A glycine of the target, aspartate 1-decarboxylase, lay in the middle of this site, its backbone open to hydrogen bonds from a 63-residue helical minibinder. Structures and outcomes alike were computed: a prediction, not an assay, decided each verdict.

Target sequence: MLRTMLKSKIHRATVTQADLHYVGSVTIDADLMDAADLLEGEQVTIVDIDNGARLVTYAITGERGSGVIGINGAAAHLVHPGDLVILIAYGTMQDAEARAYQPRIVFVDADNKQIDVGHDPAFVPAFDIPGAEELLNPRIGAR

Starting binder: SEEERIVAEAARLFRLLSDEELQSLNRAVWGVLSENKGKDTPAIKLYRQMAKAAFQVKAERFQ

Modelled complex:
Amino acid sequence: MLRTMLKSKIHRATVTQADLHYVGSVTIDADLMDAADLLEGEQVTIVDIDNGARLVTYAITGERGSGVIGINGAAAHLVHPGDLVILIAYGTMQDAEARAYQPRIVFVDADNKQIDVGHDPAFVPAFDIPGAEELLNPRIGAR
Amino acid sequence: SEEERIVAEAARLFRLLSDEELQSLNRAVWGVLSENKGKDTPAIKLYRQMAKAAFQVKAERFQ
């Protein structure tokens, strides 16, 4: 029996550009694609935290280390630079693989740099940042 | 650092904004950043700091 499972996601990434004139796709920094186990051409579901929009597209590779999250095509009417998004990849697996599979949950800072990779889809790192001193969530600011 | 202090002070003020007000502010900030990609003037640096503060507050509100 095949199951469609959460394979990976990139949680609360910032959209950095939008290009209405390009083919419907999402451009993703190669570092984030590696962390999330994403291949060029792989299907990606995008959820826009700012407005609730949900769409399905495919990934194309962006410049490594650039922090780029580019929304291309008609989706640029709904998803804008500065929006926070969740980029979700599902995988189809045999039942036995699905029972043992641990999804990759990639957390990023304000520059879309990887800060953590988890495997619990219900876990969100603590980032209850007091008003005065935290630049980002506590894990990013800690050194 | 001075940049960390500025971001923290901006975030403190941005926490007083409603979700709608913060979204509007963030949209304006990113409008400027998008039009000035690759520039590193003192004004653009300040807009980046405001974007980081807005990110921090938005991340706190979304878990």
């Amino acid at each position: 029996m095949l199951r469609t499972m959460l394979k990976s996601k990139i949680h609360r990434a910032t959209v950095t550009q939008a290009d209405l004139h390009y083919v419907g796709s999402v451009t993703i920094d190669a570092d984030l694609m590696d962390a999330a186990d994403l291949l060029e051409g792989e299907q990606v579901t995008i959820v826009d935290i700012d407005n609730g929009a949900r769409l399905v597209t495919y990934a194309i590779t962006g410049e490594r280390g650039s922090g780029v999250i580019g929304i291309n095509g008609a989706a640029a009417h709904l998803v804008h630079p500065g929006d926070l998004v969740i980029l979700i990849a599902y995988g189809t697996m045999q039942d036995a693989e699905a029972r043992a599979y641990q999804p990759r949950i990639v957390f990023v800072d304000a520059d879309n740099k990887q800060i953590d990779v988890g495997h619990d889809p219900a876990f969100v790192p603590a980032f209850d940042i007091p008003g005065a001193e935290e630049l980002l969530n506590p894990r990013i600011g800690a050194r | 650092s001075e940049e960390e202090r500025i971001v923290a002070e901006a975030a403190r003020l941005f926490r007083l904004l409603s979700d709608e007000e913060l979204q509007s502010l963030n949209r304006a900030v990113w409008g400027v950043l998008s039009e000035n990609k690759g520039k590193d003037t003192p004004a653009i640096k300040l807009y980046r700091q405001m974007a980081k503060a807005a990110f921090q507050v938005k991340a706190e509100r979304f878990q």

That glycine was the target's G82. On binder helix 2, N26 hydrogen-bonded to it, W30 lay against it and R27 paired with the target's D83. On helix 3, K52 and K58 formed salt bridges, while F55 and F62 supplied nonpolar contact. Each mutant was compared with the parent sequence, meaning the best design up to that point.

The S34V, K58M mutant's predicted grip on the target was far looser than before. In the parent, S34 on helix 2 only grazed the target's P81, whereas K58 formed a salt bridge with target D50, hydrogen-bonded to the G82 backbone and leaned on L84. The mutant could not be placed reliably. Methionine offers neither a charge nor a side-chain donor, a plausible cause, though the edits were not separated.

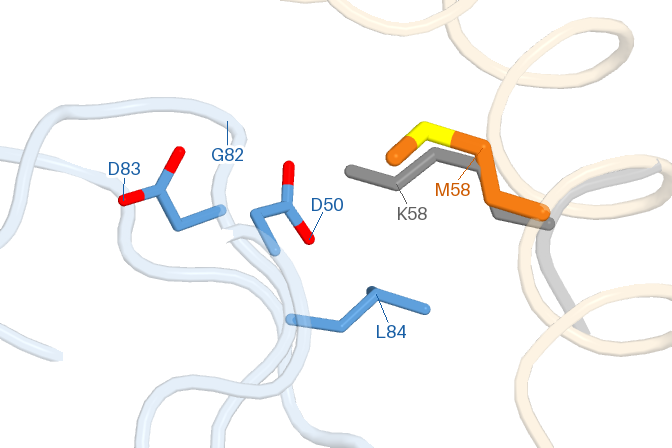
K58M laid onto the parent's pose, with the old side chain gray, the new one orange and target residues D50, G82, D83 and L84 blue. Each close-up shows one of several predicted models, with close polar atoms joined by dashes; the description keeps to bonds found in a majority of the models.

With S34I applied, predicted binding to the target was enhanced. Where the small serine had scarcely reached the target's P81, isoleucine rested against it. A proline ring presents a nonpolar face, which probably suited the larger hydrocarbon side chain. S34I was carried forward.

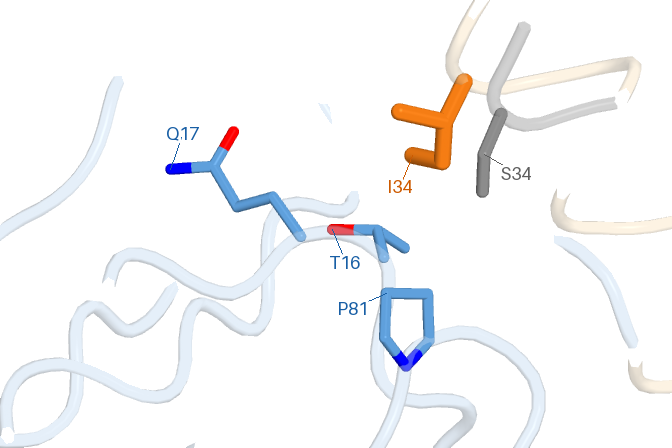
S34I beside target residues T16, Q17 and P81.

After K58R, the computed affinity for the target was higher. Arginine kept the lysine's salt bridge to target D50, its hydrogen bond to the G82 backbone and its contact with L84. The broad guanidinium group may have spanned these partners more comfortably, but the unchanged contacts did not explain the gain. K58R joined the parent sequence.

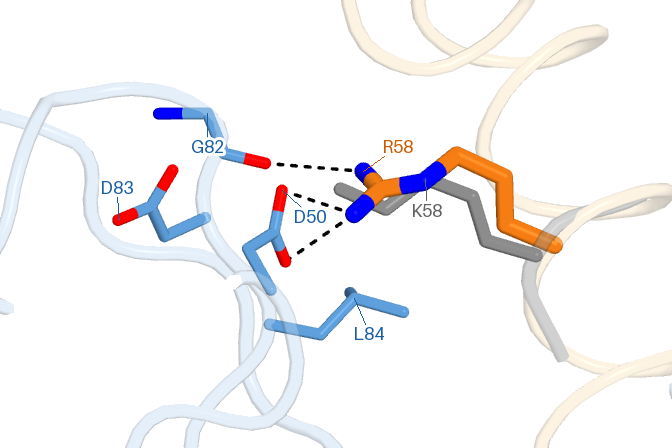
K58R among target residues D50, G82, D83 and L84.

In silico, the I34K, K52E mutant's affinity declined steeply relative to the parent sequence. Lysine at 34 only brushed the target's P81, giving up the isoleucine's packing. Glutamate at 52 still touched target A110, but lost the salt bridge to D111 and put a negative charge near that aspartate. Lost packing and charge repulsion could both have contributed.

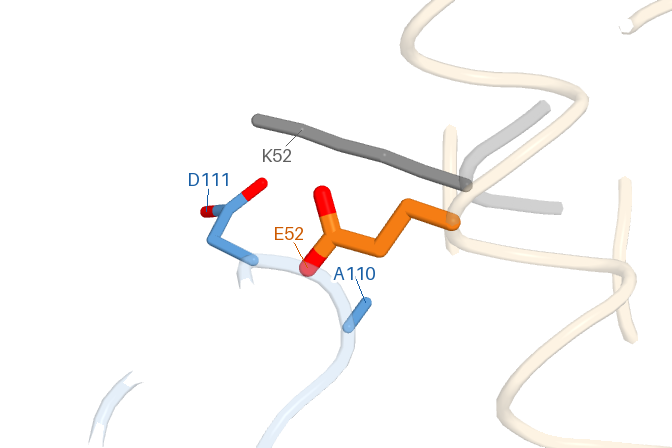
K52E next to target residues A110 and D111.

The R27V, A59V mutant registered a large drop in predicted affinity. R27 had lain against the target's H80, hydrogen-bonded to it and paired with D83; the short valine made no lasting contact. On helix 3, A59 had touched target R12 and F127, and valine kept only F127. Elsewhere, binder Q23 lost its hydrogen bond to the target's D50 backbone, while binder F62 gained contact with target L84. Losing the arginine's polar contacts seemed the likelier cause, but neither edit was tried alone.

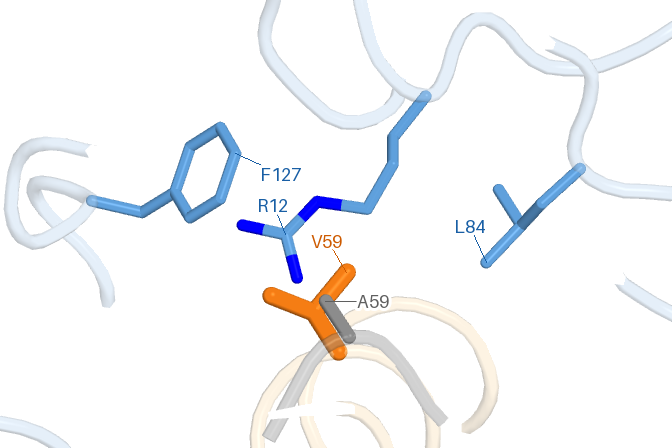
A59V with target residues R12, L84 and F127.

For the A11V mutant, the modelled strength of binding stayed about the same. Neither alanine nor valine at this helix 1 position made steady contact with the target, so the extra carbons presumably had nothing to bind. The edit was not kept.

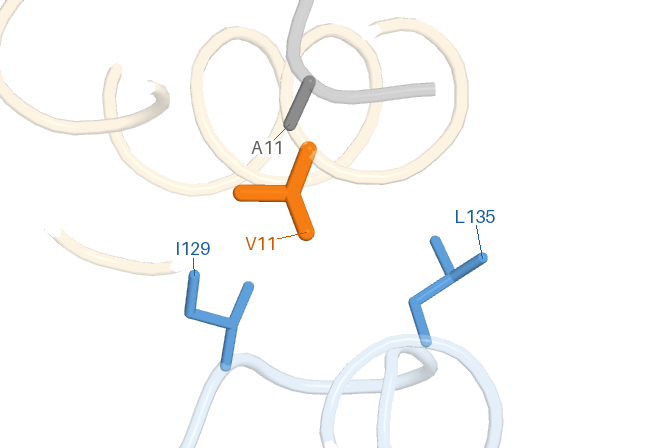
A11V shown with target residues I129 and L135.

The W30Y, F62R mutant's hold on the target was predicted to be much looser. W30 had spread across target T14, T16, P81 and G82, and the smaller tyrosine ring no longer reached T16. Near the end of helix 3, F62 had rested on target I49; arginine left it and merely skimmed R12, V124, P125 and A126. Both edits thinned the packing, so either could have been responsible.

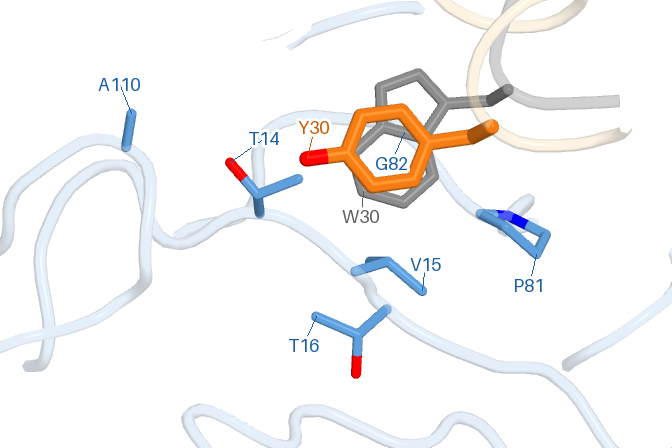
W30Y with target residues T14, T16, P81 and G82.

With R15K and R58W applied, expected binding was greatly reduced, and no dependable complex emerged. R15, on helix 1, had no steady partner, and lysine preserved its charge. R58 had engaged the target's D50, G82 and L84. Suspicion therefore fell mainly on the tryptophan, which is bulky and cannot form a salt bridge, although it was not tested by itself.

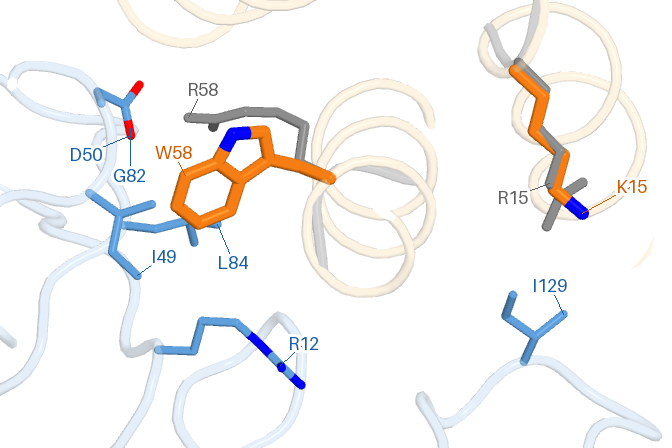
R58W and R15K laid onto the parent's pose, with target residues including D50, G82, L84 and I129.

After W30T and F62I, the predicted affinity was far lower. The binder found no well-defined position on the target. Both edits exchanged an aromatic ring for a smaller, β-branched side chain, which is also less at home in a helix. Threonine probably could not cover the target's T14, T16, P81 and G82 as tryptophan had, and isoleucine may have fitted target I49 less well than phenylalanine.

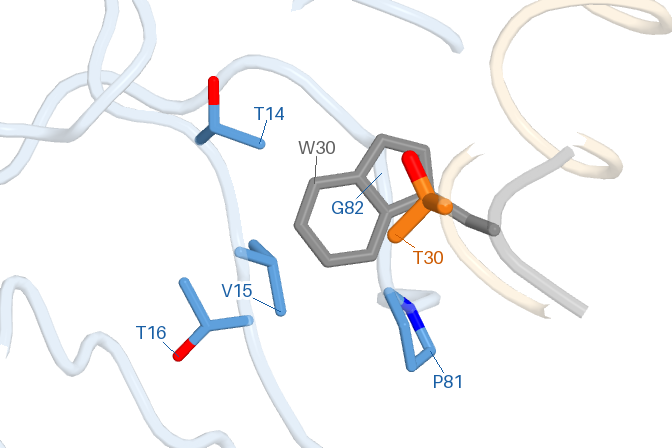
W30T with target residues T14, V15, T16, P81 and G82.

The R58D mutant's computed affinity fell far below that of the parent sequence. Its placement on the target was uncertain. Aspartate put a negative charge where arginine had paired with the target's D50, and it could not donate a hydrogen bond to the G82 backbone. This lone edit supported the inference that position 58 needed a long, positive side chain.

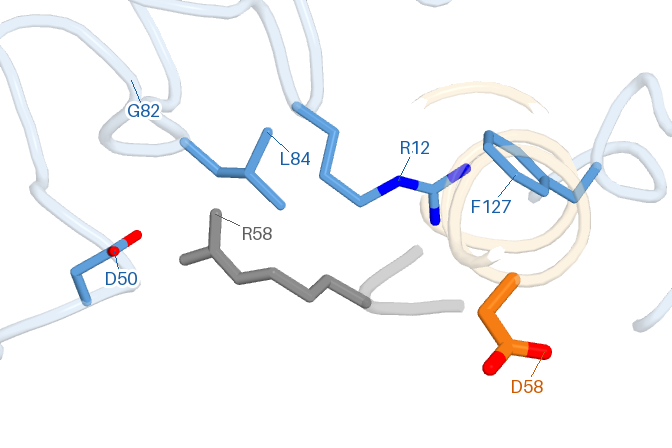
R58D laid onto the parent's pose, near target residues D50, G82 and L84.

The K52Y mutant came back with its predicted affinity down. Tyrosine kept the lysine's contact with target A110 but lost the salt bridge to D111. The edit removed a charge and added a rigid ring beside a target loop in one step, so this result alone could not show which change mattered.

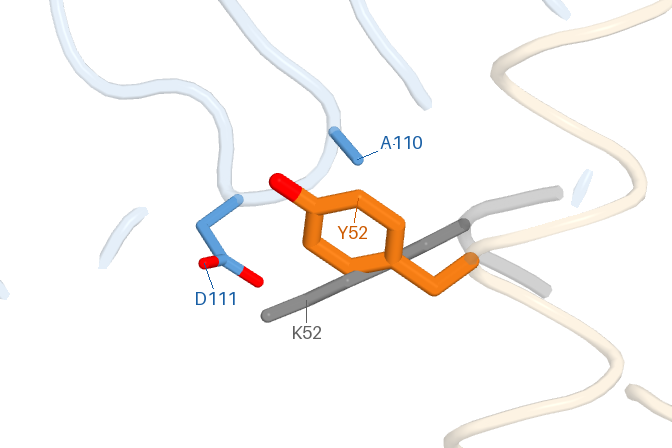
K52Y beside target residues A110 and D111.

For the F55R mutant, the modelled strength of binding shrank sharply. F55 had nestled against target L84, D109 and A110. Arginine retained L84 and A110 and hydrogen-bonded to the backbones of target R12 and V108, but the binder shifted. Its Q23 lost the bond to the target's D50 backbone, and its R27 lost the salt bridge to target D83. The new polar bonds apparently did not repay the loss of the ring and of the original seating.

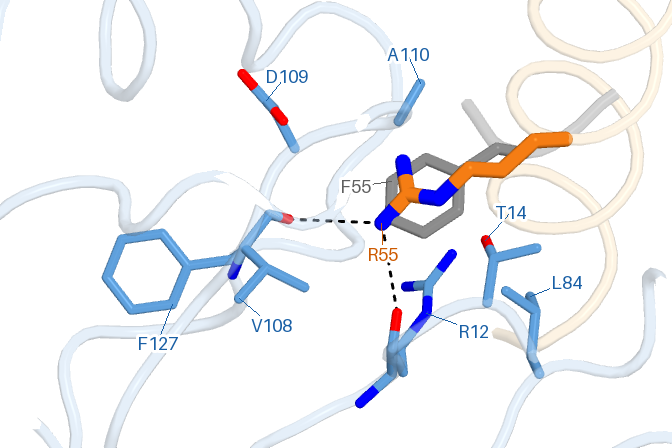
F55R among target residues R12, L84, V108, D109 and A110.

The Q56Y, F62L mutant's predicted grip was tighter than before. On helix 3, Q56 had touched only target I129, whereas tyrosine lay along F127, I129 and P130, a nonpolar stretch of loop well suited to a ring. Leucine at 62 kept the contact with target I49 and added both packing and a backbone hydrogen bond with target R12. Each position gained contacts, so the credit could not be divided. Both edits entered the parent sequence.

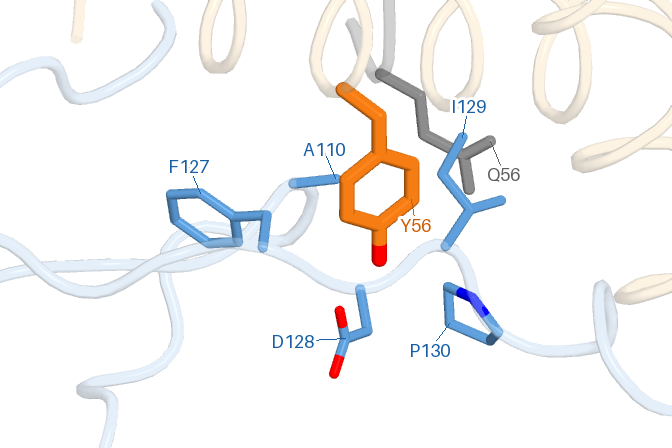
Q56Y alongside target residues F127, D128, I129 and P130.

With A8Y and F55V applied, binding was expected to be reduced. On helix 1, tyrosine extended the alanine's contact with target A132 to L135 and L136. Valine at 55 kept target A110 and F127 but no longer reached L84 or D109. Binder K52 and Y56 gained packing against target D111 and D128 respectively, while binder Q23 lost its bond to target D50 and binder L62 its packing against target R12. The smaller side chain at 55 probably cost more than the additions returned.

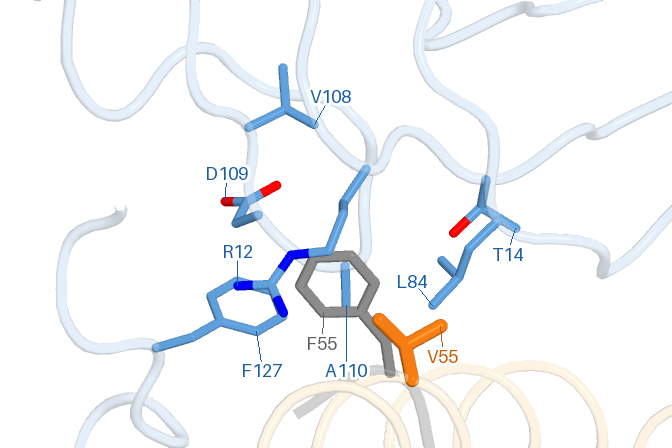
F55V with target residues L84, D109, A110 and F127.

After F55D, the computed affinity was much lower. Aspartate hydrogen-bonded to target T14 and still touched A110, but gave up L84, D109 and F127. New contacts from binder A8 and R15 to target L135 and L136 did not make up the difference. A short, charged group was probably a poor match for this largely nonpolar patch, especially near the target's acidic D109.

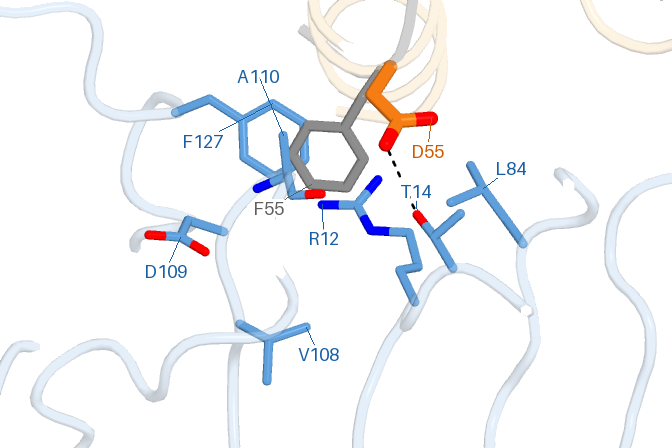
F55D with target residues T14, L84, D109, A110 and F127.

In silico, the I34E, F55G mutant's affinity dropped heavily relative to the parent sequence. No trustworthy binding arrangement was found. Glycine removed the whole side chain that had met target L84, D109, A110 and F127, and may have loosened helix 3. Glutamate meanwhile replaced the hydrocarbon against target P81 with a charge. The result agreed with the other replacements of F55, though I34E may have shared the blame.

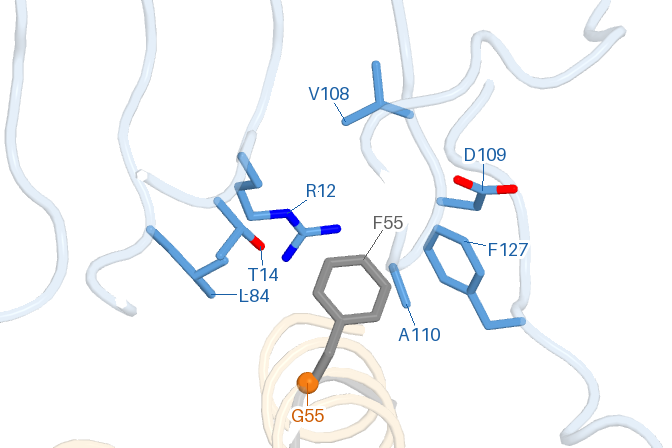
F55G laid onto the parent's pose, with target residues L84, D109, A110 and F127.

The R5L, A8R mutant's predicted affinity was essentially flat. R5 had only grazed the target's E134, and leucine made no steady contact. Arginine at 8 traded the alanine's contact with target A132 for one with L135. Helix 1 thus appeared to be a tolerant edge of the interface. Neither edit was kept.

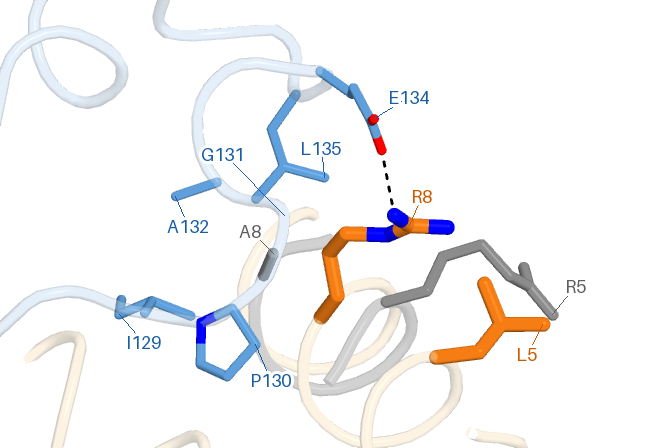
A8R and R5L near target residues A132, E134 and L135.

For the R58K mutant, the modelled strength of binding persisted. Lysine kept the salt bridge to target D50 and the contact with L84, and made the G82 backbone bond that arginine lacked in this parent. Binder Q23 moved its hydrogen bond from the target's D50 backbone to D83. Arginine's earlier advantage did not show in this background, suggesting that the shared positive charge mattered most. R58 stayed.

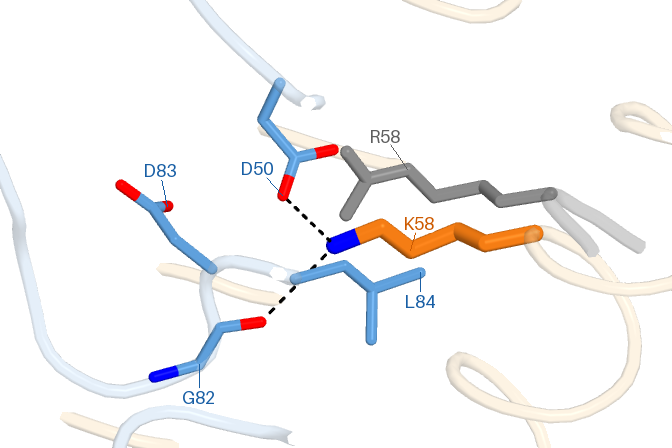
R58K among target residues D50, G82, D83 and L84.

The K52N mutant's predicted grip was about as tight as before. Asparagine kept the contact with target A110 and lost the D111 salt bridge, while binder Q23 gained a hydrogen bond to target D50. Since tyrosine had lost the same bridge and fared worse, that loss alone could not explain K52Y. The ring's bulk may have hurt there, or the new Q23 bond may have compensated here. K52 was retained.

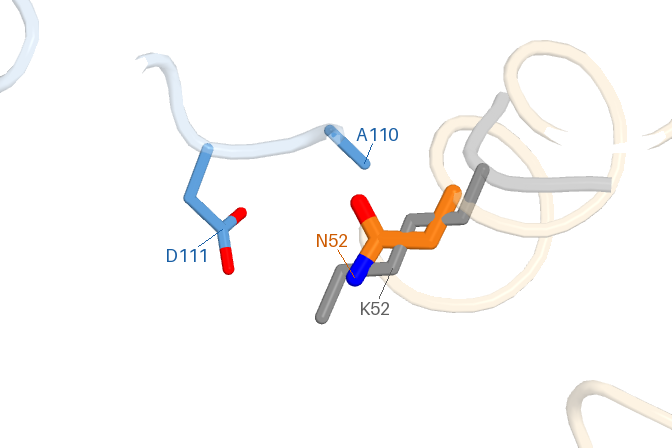
K52N beside target residues A110 and D111.

The best design overall carried S34I, Q56Y, K58R and F62L. It was predicted to bind far better than the starting binder, with a confidently modelled interface.

Final binder: SEEERIVAEAARLFRLLSDEELQSLNRAVWGVLIENKGKDTPAIKLYRQMAKAAFYVRAERLQ

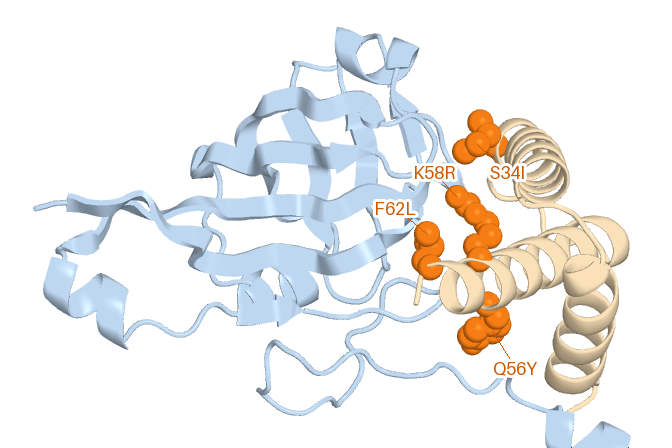
The whole final complex, with the target pale blue, the binder pale orange and the side chains that differ from the start as orange spheres.

The predictions favored an interface carried by binder helices 2 and 3, with the clearest evidence at positions 55 and 58. Position 55 did best with phenylalanine against the target's L84, D109, A110 and F127. Position 58 called for arginine or lysine facing target D50. Isoleucine at 34 helped, apparently by covering target P81, and the pair Y56 and L62 improved predicted binding while reaching the target's F127 to P130 loop and its R12 and I49. The predictions also supported keeping the broad W30 ring over target T14, T16, P81 and G82, and R27 beside target H80, although both were only changed alongside other edits.

The modelled changes to avoid were a charged or small residue at binder position 55, an acidic or uncharged one at 58 and, less certainly, a charge at 34 or a smaller side chain at 30. Position 52 accepted lysine or asparagine, but tyrosine was unfavorable and glutamate suspect. Edits confined to helix 1 made little predicted difference, and contacts gained there did not rescue a design that had lost F55.